# Fitting an antibody to a charged patch on a protein-tyrosine-phosphatase

Lysine, arginine and glutamate lie beside a serine-rich loop and a tyrosine at this site on a protein-tyrosine-phosphatase. An antibody Fv covering such a surface must compensate for the water it strips from polar groups while finding nonpolar surface to rest against.

Target sequence: MERWFHPSVSGVDAEKLLLERGFDGSFLARLSSSNPGAFTLSVRRGKEVTHIKIQNNGDFFDLYGGEKFATLSELVQYYMENGGQLKEKNGQIIELKQPLICAEPTTER

Starting Fv: VH: QVQLVESGGGLVKPGGSLRLSCAASGFTINKYDMTWIRQAPGQGLEWVSYIRAGSDNAYYADSVKGRFTISRDNAKNSLFLQMNSLRVEDTAVYYCARDQQQGWLDVWGQGTTVTVSS VL: DIQMTQSPSSLSASVGDRVTITCRASQSVDDDLNWYQQKPGKAPKLLIYAAKYLQSGVPSRFSGSGSGTDFTLTISSLQPEDFATYYCQQDENLENLTFGQGTRLEIK

Backbone model:
């Protein structure tokens, strides 16, 4: 489950990985490059990749709104199981269908 | 039919106070992050303040911290900016804007003008 | 803060020209880059979000490209109503949004 976390991957690298090795609905989670301690979901939709920011305020994780979760793993599981709840900025639904597995072991925080 | 309308601008002396209002229609203001953006005469856009959906968590540009307070009144479906200790450099058109999702400012009001001069 | 630098600061072009405006971020903002058009005396209007997607109602002559630190807004065939100032804005850091300084486009 935590194998979807790519601690060493930038947003540009995430796009390349998802376009090269993924399919529609492939996703990964990574560290934010600009906001230390924050996370980002990178999700492939067709031939495009979108990035969705994850808030971590010490008390909970969310997508800057929506359901609140105690852990990042719970957030990811929720959106994998509840297709249609995740939307990108243009209102299109994004589904977390399959994780892109990190070759290195992930570390849950 | 989504709309934002600002009001409360005017002429004020340095050190004075003003309270700006932003009335929302066509959507529930508490469900979106809301922001104030200002534009000094002949200048570009400058972010002023941001308030999170469903909460009182607010963020401010360094230039206004301690002087400005953003707030929301859900019963009036309105956003406010309380501006204290005003300075000449606060002279600007003030816009309120809706953050559709994660920084996408998709709805803007028409702006209200604040002039700070002696 | 993430600094956004637009180029050029102003330009003049003729109706029908292809126009490009660039925006450079001081650090990577992934695709979290939006473009706004502002006409004199009016509020800004969202044109492009997430670097490349057109907001509803925006003419197809507008397009955006780029990721990371370098972004481009293109108008493929300039129209008289495109006289305006254009701003880029990053939203990678939602707790401190920043705008470019603007590019004023004048129609000859």

Numbering is sequential along each chain. All structures and outcomes here are a model's predictions, presumably sensible but not measured. Each trial altered the best design so far, called the reference.

## The light-chain acids and the heavy-chain loops

Trial 1 made three light-chain substitutions: S to T at position 28, D to Q at 30 and D to W at 91. Light S28 had grazed target S33, while the aspartates formed salt bridges with target R30 and K53, respectively. The variant ranked worse. It could not be placed reliably, but removing two acids probably weakened the charge match.

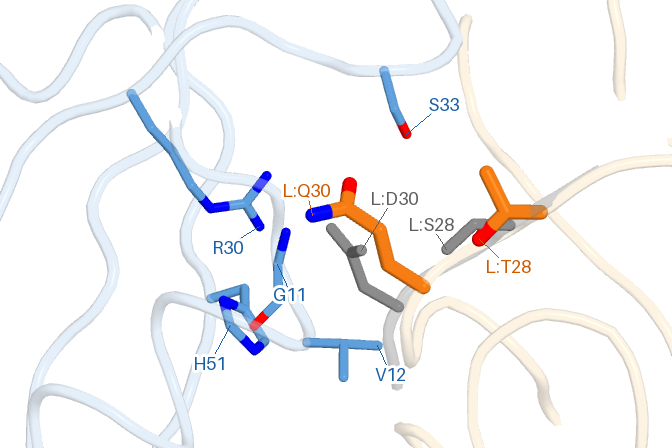
Light D to Q at 30 and S to T at 28, overlaid on the reference pose near target R30, S33 and H51, with old side chains gray, new ones orange and target residues blue. The close-ups each come from a single predicted structure, whose polar contacts are dashed; the description keeps to bonds found in a majority of the models.

Trial 2 changed only light D to E at position 91, which had held target K53 by a salt bridge and a backbone hydrogen bond. Predicted binding was reduced. No dependable pose emerged; since the charge was preserved, the extra length may have fitted poorly.

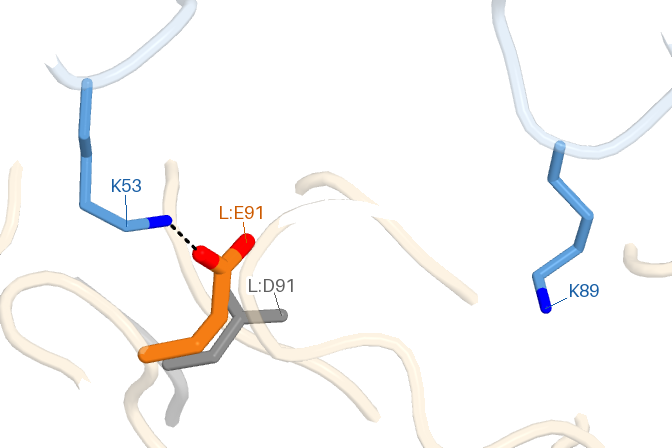
Light D to E at 91, with target K53 and K89.

In trial 3, heavy W to G at position 104 removed a ring that lay against target K89. This was predicted to be harmful. The pose was uncertain, though glycine could have left a cavity or loosened CDR-H3.

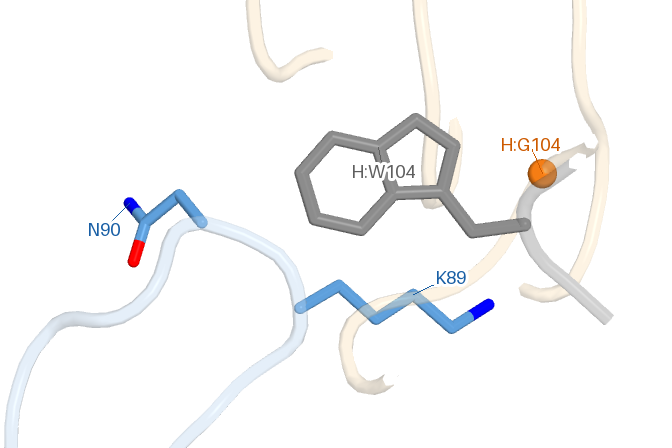
Heavy W to G at 104, overlaid on the reference pose near target K89 and N90.

Trial 4 combined heavy G to R at position 54, heavy Q to D at 101 and light D to N at 91. The glycine had no stable contact, the glutamine brushed target K87, E88 and K89, and the aspartate paired with target K53. The design ranked better and became the reference. Light N91 kept the backbone hydrogen bond without the salt bridge, and neither new heavy residue engaged the target steadily. Size may matter more than charge at light 91, although no substitution could be credited alone.

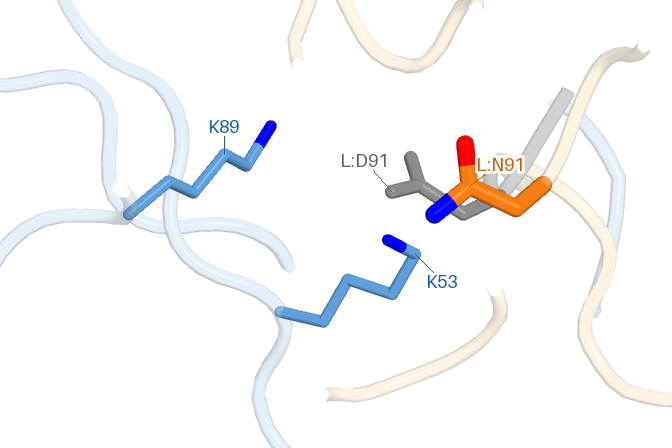
Light D to N at 91, with target K53 and K89.

## Around the target's serine loop and Y64

Trial 5 introduced heavy Q to Y at position 102, light A to Y at 50 and light E to T at 92. The glutamine had rested on target Y64 and the alanine on target K89, while the glutamate hydrogen-bonded to target S33 and S34. The variant ranked far worse. Its placement was unresolved; two added rings may have crowded the interface.

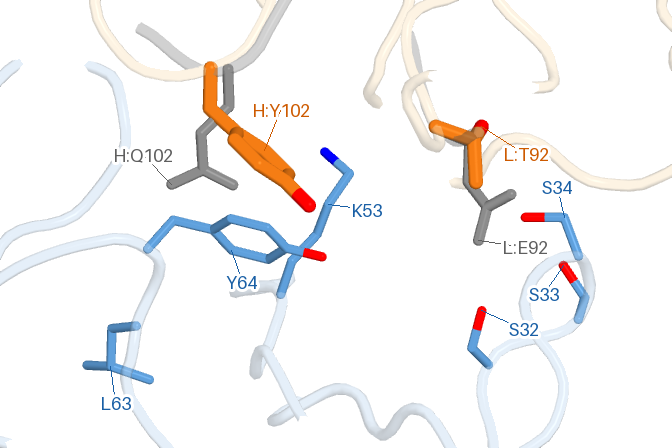
Heavy Q to Y at 102 and light E to T at 92, overlaid on the reference pose near target S33, S34 and Y64.

Trial 6, light E to G at position 92, removed the side chain that bonded to those target serines. Predicted binding improved, and the glycine was carried forward. Its backbone hydrogen-bonded to target S34, light I2 settled against that serine, and light N93 gained contacts with target S34 and N35. Losing the side chain probably let the loops fit more closely.

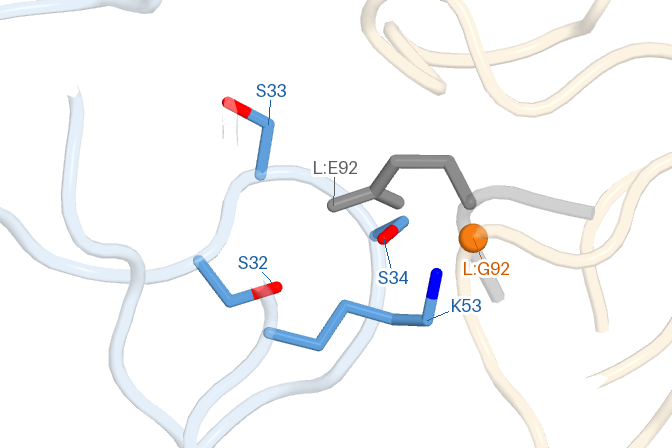
Light E to G at 92, with target S32, S33, S34 and K53.

Trial 7 changed heavy Q to L at position 102, light S to T at 28 and light D to H at 30. The glutamine had bonded to the backbone of target L63 and touched target Y64, the serine skimmed the target's serine loop, and the aspartate met target R30 and H51. The design was predicted to bind far more weakly. No trustworthy pose was found, but leucine cannot make side-chain hydrogen bonds, and histidine cannot replace an acid opposite arginine.

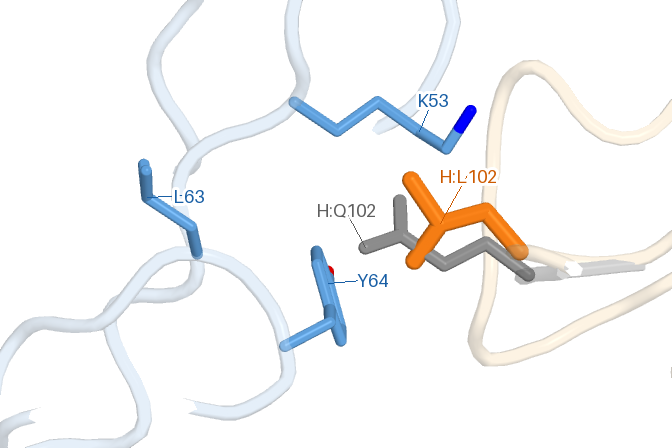
Heavy Q to L at 102, overlaid on the reference pose near target K53, L63 and Y64.

In trial 8, the light chain received S to H at position 28, D to E at 32 and L to I at 94. The serine had bordered the same loop, the aspartate bridged target K53 and K89, and the leucine lay against target K53 and Y64. This set greatly underperformed in silico. Light E32 and I94 kept those partners and light H28 reached target G11, V12 and S33, but heavy W104 left target K89 and light N93 lost its bond to target S34. The longer side chains may have shifted the Fv.

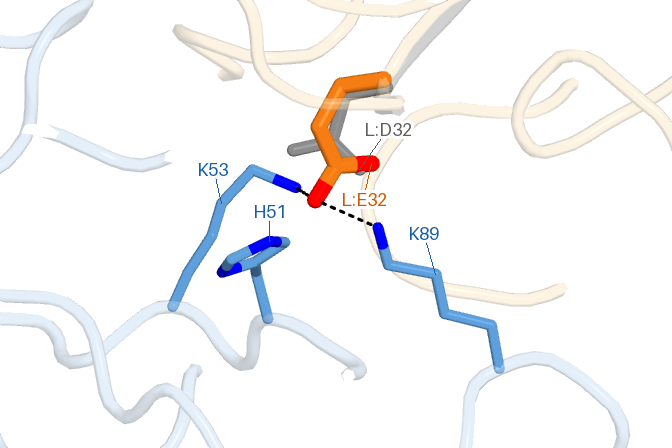
Light D to E at 32, with target H51, K53 and K89.

Trial 9 tested light G to W at position 92, where the backbone had bonded to target S34. Predicted binding was sharply reduced. The complex had no reliable geometry, consistent with there being little room for a ring.

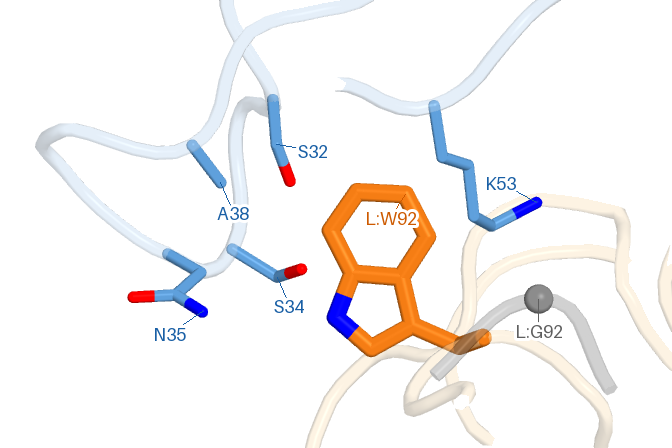
Light G to W at 92, with target S34, N35 and K53.

Trial 10 paired light G to F at position 92 with heavy Q to Y at 102, replacing the partner of target S34 and that of target L63 and Y64. The pair ranked far worse. Contacts could not be assigned with confidence, though excess bulk was again plausible.

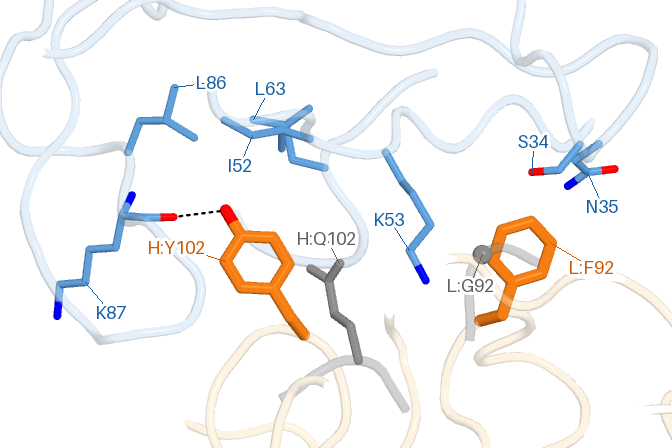
Heavy Q to Y at 102 and light G to F at 92, with target S34, K53 and L63.

## The CDR-L1 edge and the contacts near target K89 and Y64

Trial 11 changed light S to D at position 28, Y to I at 49 and G to S at 92. The first two had only glancing contacts, with the target's serine loop and with target K89 and N90, while the glycine bonded to target S34. The variant underperformed in silico. Light D28 bonded to the backbone of target G11 and V12, and light S92 added a bond to target S34, but heavy Q102 lost its bond to target L63. The new bonds may not have repaid the cost of shedding water.

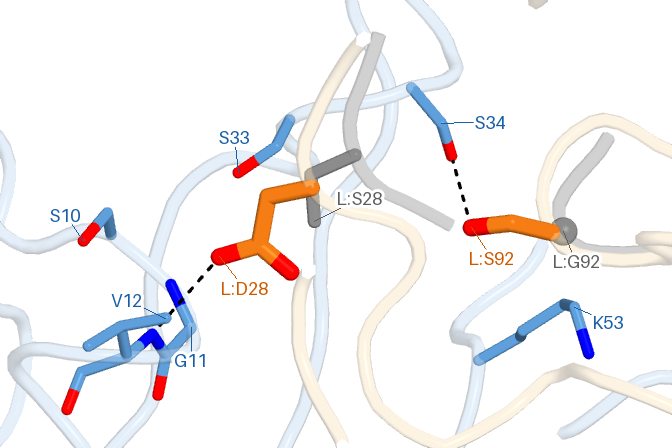
Light S to D at 28 and G to S at 92, with target G11, V12 and S34.

Trial 12 brought together heavy D to W at position 101, light S to Q at 28 and light L to W at 94. The aspartate had lacked a steady partner, the serine grazed target S33 and S34, and the leucine touched target K53 and Y64. Weaker binding was predicted. Heavy W101 reached target K89, light Q28 met target S33, and light W94 added target N35, A38 and a hydrogen bond to target Y64. However, contacts from heavy Q102, light D31 and light Y53 were lost, suggesting that the bulk displaced other residues.

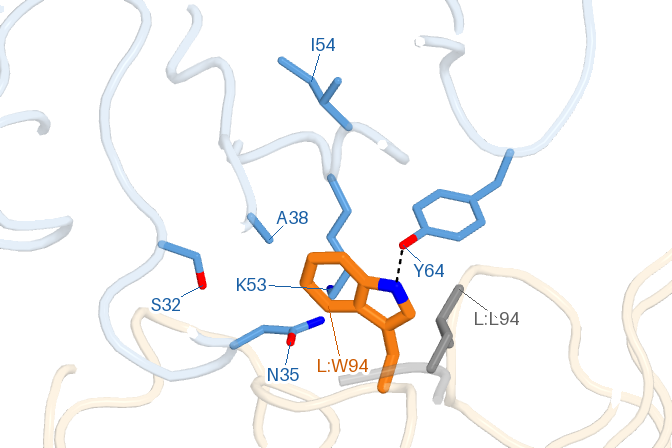
Light L to W at 94, with target N35, A38, K53 and Y64.

Trial 13 substituted heavy W to Q at position 104, which had leaned on target K89, and light Q to D at 27, which had bonded to the backbone of target S33. Predicted binding was essentially unchanged, and the reference stayed. Both new residues only brushed those partners, so neither original contact seemed essential.

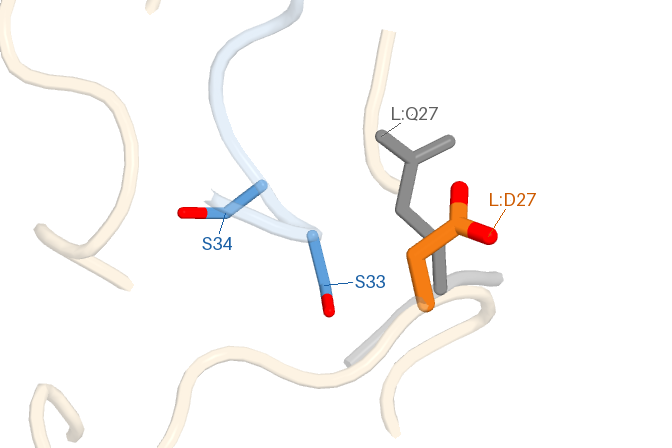
Light Q to D at 27, with target S33 and S34.

Trial 14 made light Y to W at position 49, loosely touching target K89 and N90, and light L to I at 94, against target K53 and Y64. The pair outperformed the reference in silico and replaced it. Light W49 rested on target N90, light I94 kept both partners, and light E95 gained a hydrogen bond to target Y64, although heavy Q102, heavy W104 and light D31 lost packing. The broader ring may have helped, but it was not tested alone.

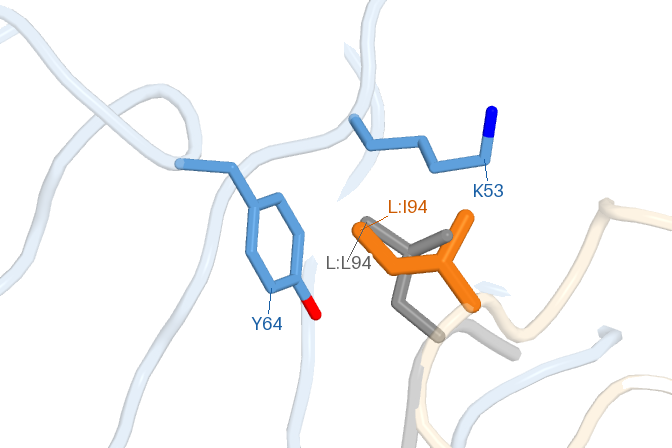
Light L to I at 94, with target K53 and Y64.

Trial 15 combined heavy Y to S at position 59, heavy D to A at 99 and light S to G at 28. The tyrosine had hydrogen-bonded to target Q55, the aspartate had no lasting contact, and the serine's backbone bonded to target S33. The design was predicted to bind more tightly and became the reference. The new residues made little or no contact, but heavy Q102 and W104 regained their packing and light S67 bonded to target E15. Light I94 and E95 meanwhile released target K53 and Y64, respectively. This exchange did not clearly explain the gain.

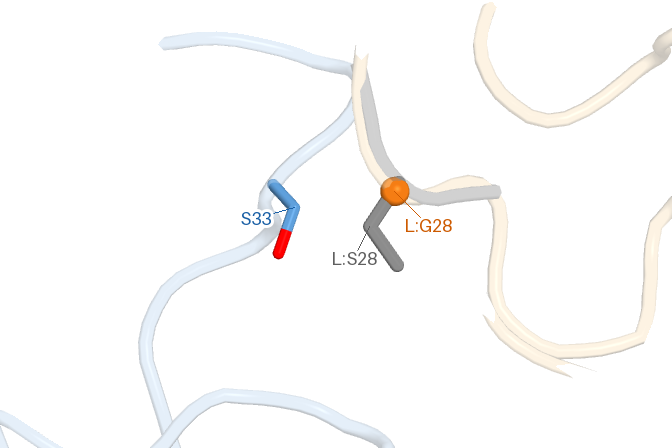
Light S to G at 28, with target S33.

Trial 16 changed heavy W to F at position 104, light G to D at 92 and light I to L at 94, the respective partners of target K89, S34 and Y64. It ranked far worse. Heavy F104 had no steady contact, although light D92 and N93 bonded to target S34 and light L94 touched target K53 and Y64. Confining an acid beside the serine loop may have been costly, but the contacts left the cause open.

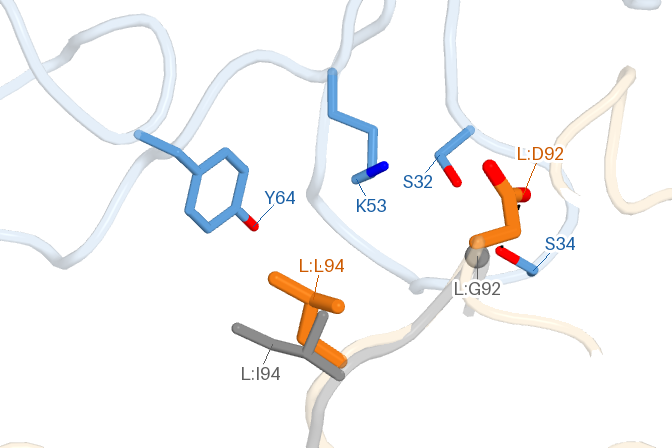
Light G to D at 92 and I to L at 94, with target S34, K53 and Y64.

## The whole interface

The best design came from trial 15 and ranked far better than the start. It carried heavy R54, S59, A99 and D101, with light G28, W49, N91, G92 and I94.

Final Fv: VH: QVQLVESGGGLVKPGGSLRLSCAASGFTINKYDMTWIRQAPGQGLEWVSYIRARSDNASYADSVKGRFTISRDNAKNSLFLQMNSLRVEDTAVYYCARAQDQGWLDVWGQGTTVTVSS VL: DIQMTQSPSSLSASVGDRVTITCRASQGVDDDLNWYQQKPGKAPKLLIWAAKYLQSGVPSRFSGSGSGTDFTLTISSLQPEDFATYYCQQNGNIENLTFGQGTRLEIK

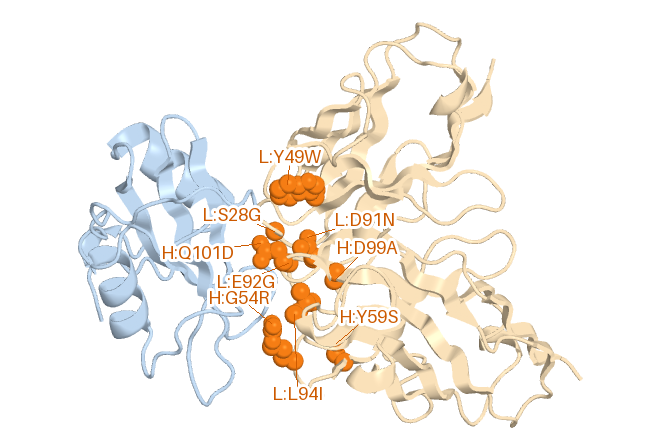
The final complex, with the target pale blue, the binder pale orange and side chains that differ from the start as orange spheres.

The predictions favored an interface carried mainly by the light chain, with aspartates at light 30 to 32 facing target R30, K53 and K89. In CDR-L3 they favored backbone hydrogen bonds, from a compact asparagine at light 91 to target K53 and from glycine at light 92 to target S34. That glycine was the only gain traced to a single substitution.

Around this polar core, the preferred design set light W49, light Y53 and heavy W104 against target K89 and N90, though glutamine appeared tolerable at heavy 104. Light I94, heavy R52 and heavy Q102 surrounded target Y64. The predictions disfavored longer side chains at light 91, bulk at light 92 and glycine at heavy 104. Replacing light D30, light D32 or heavy Q102 also looked risky, although each was changed only in combination. Added contacts were a poor guide by themselves, since several variants gained them and still ranked worse.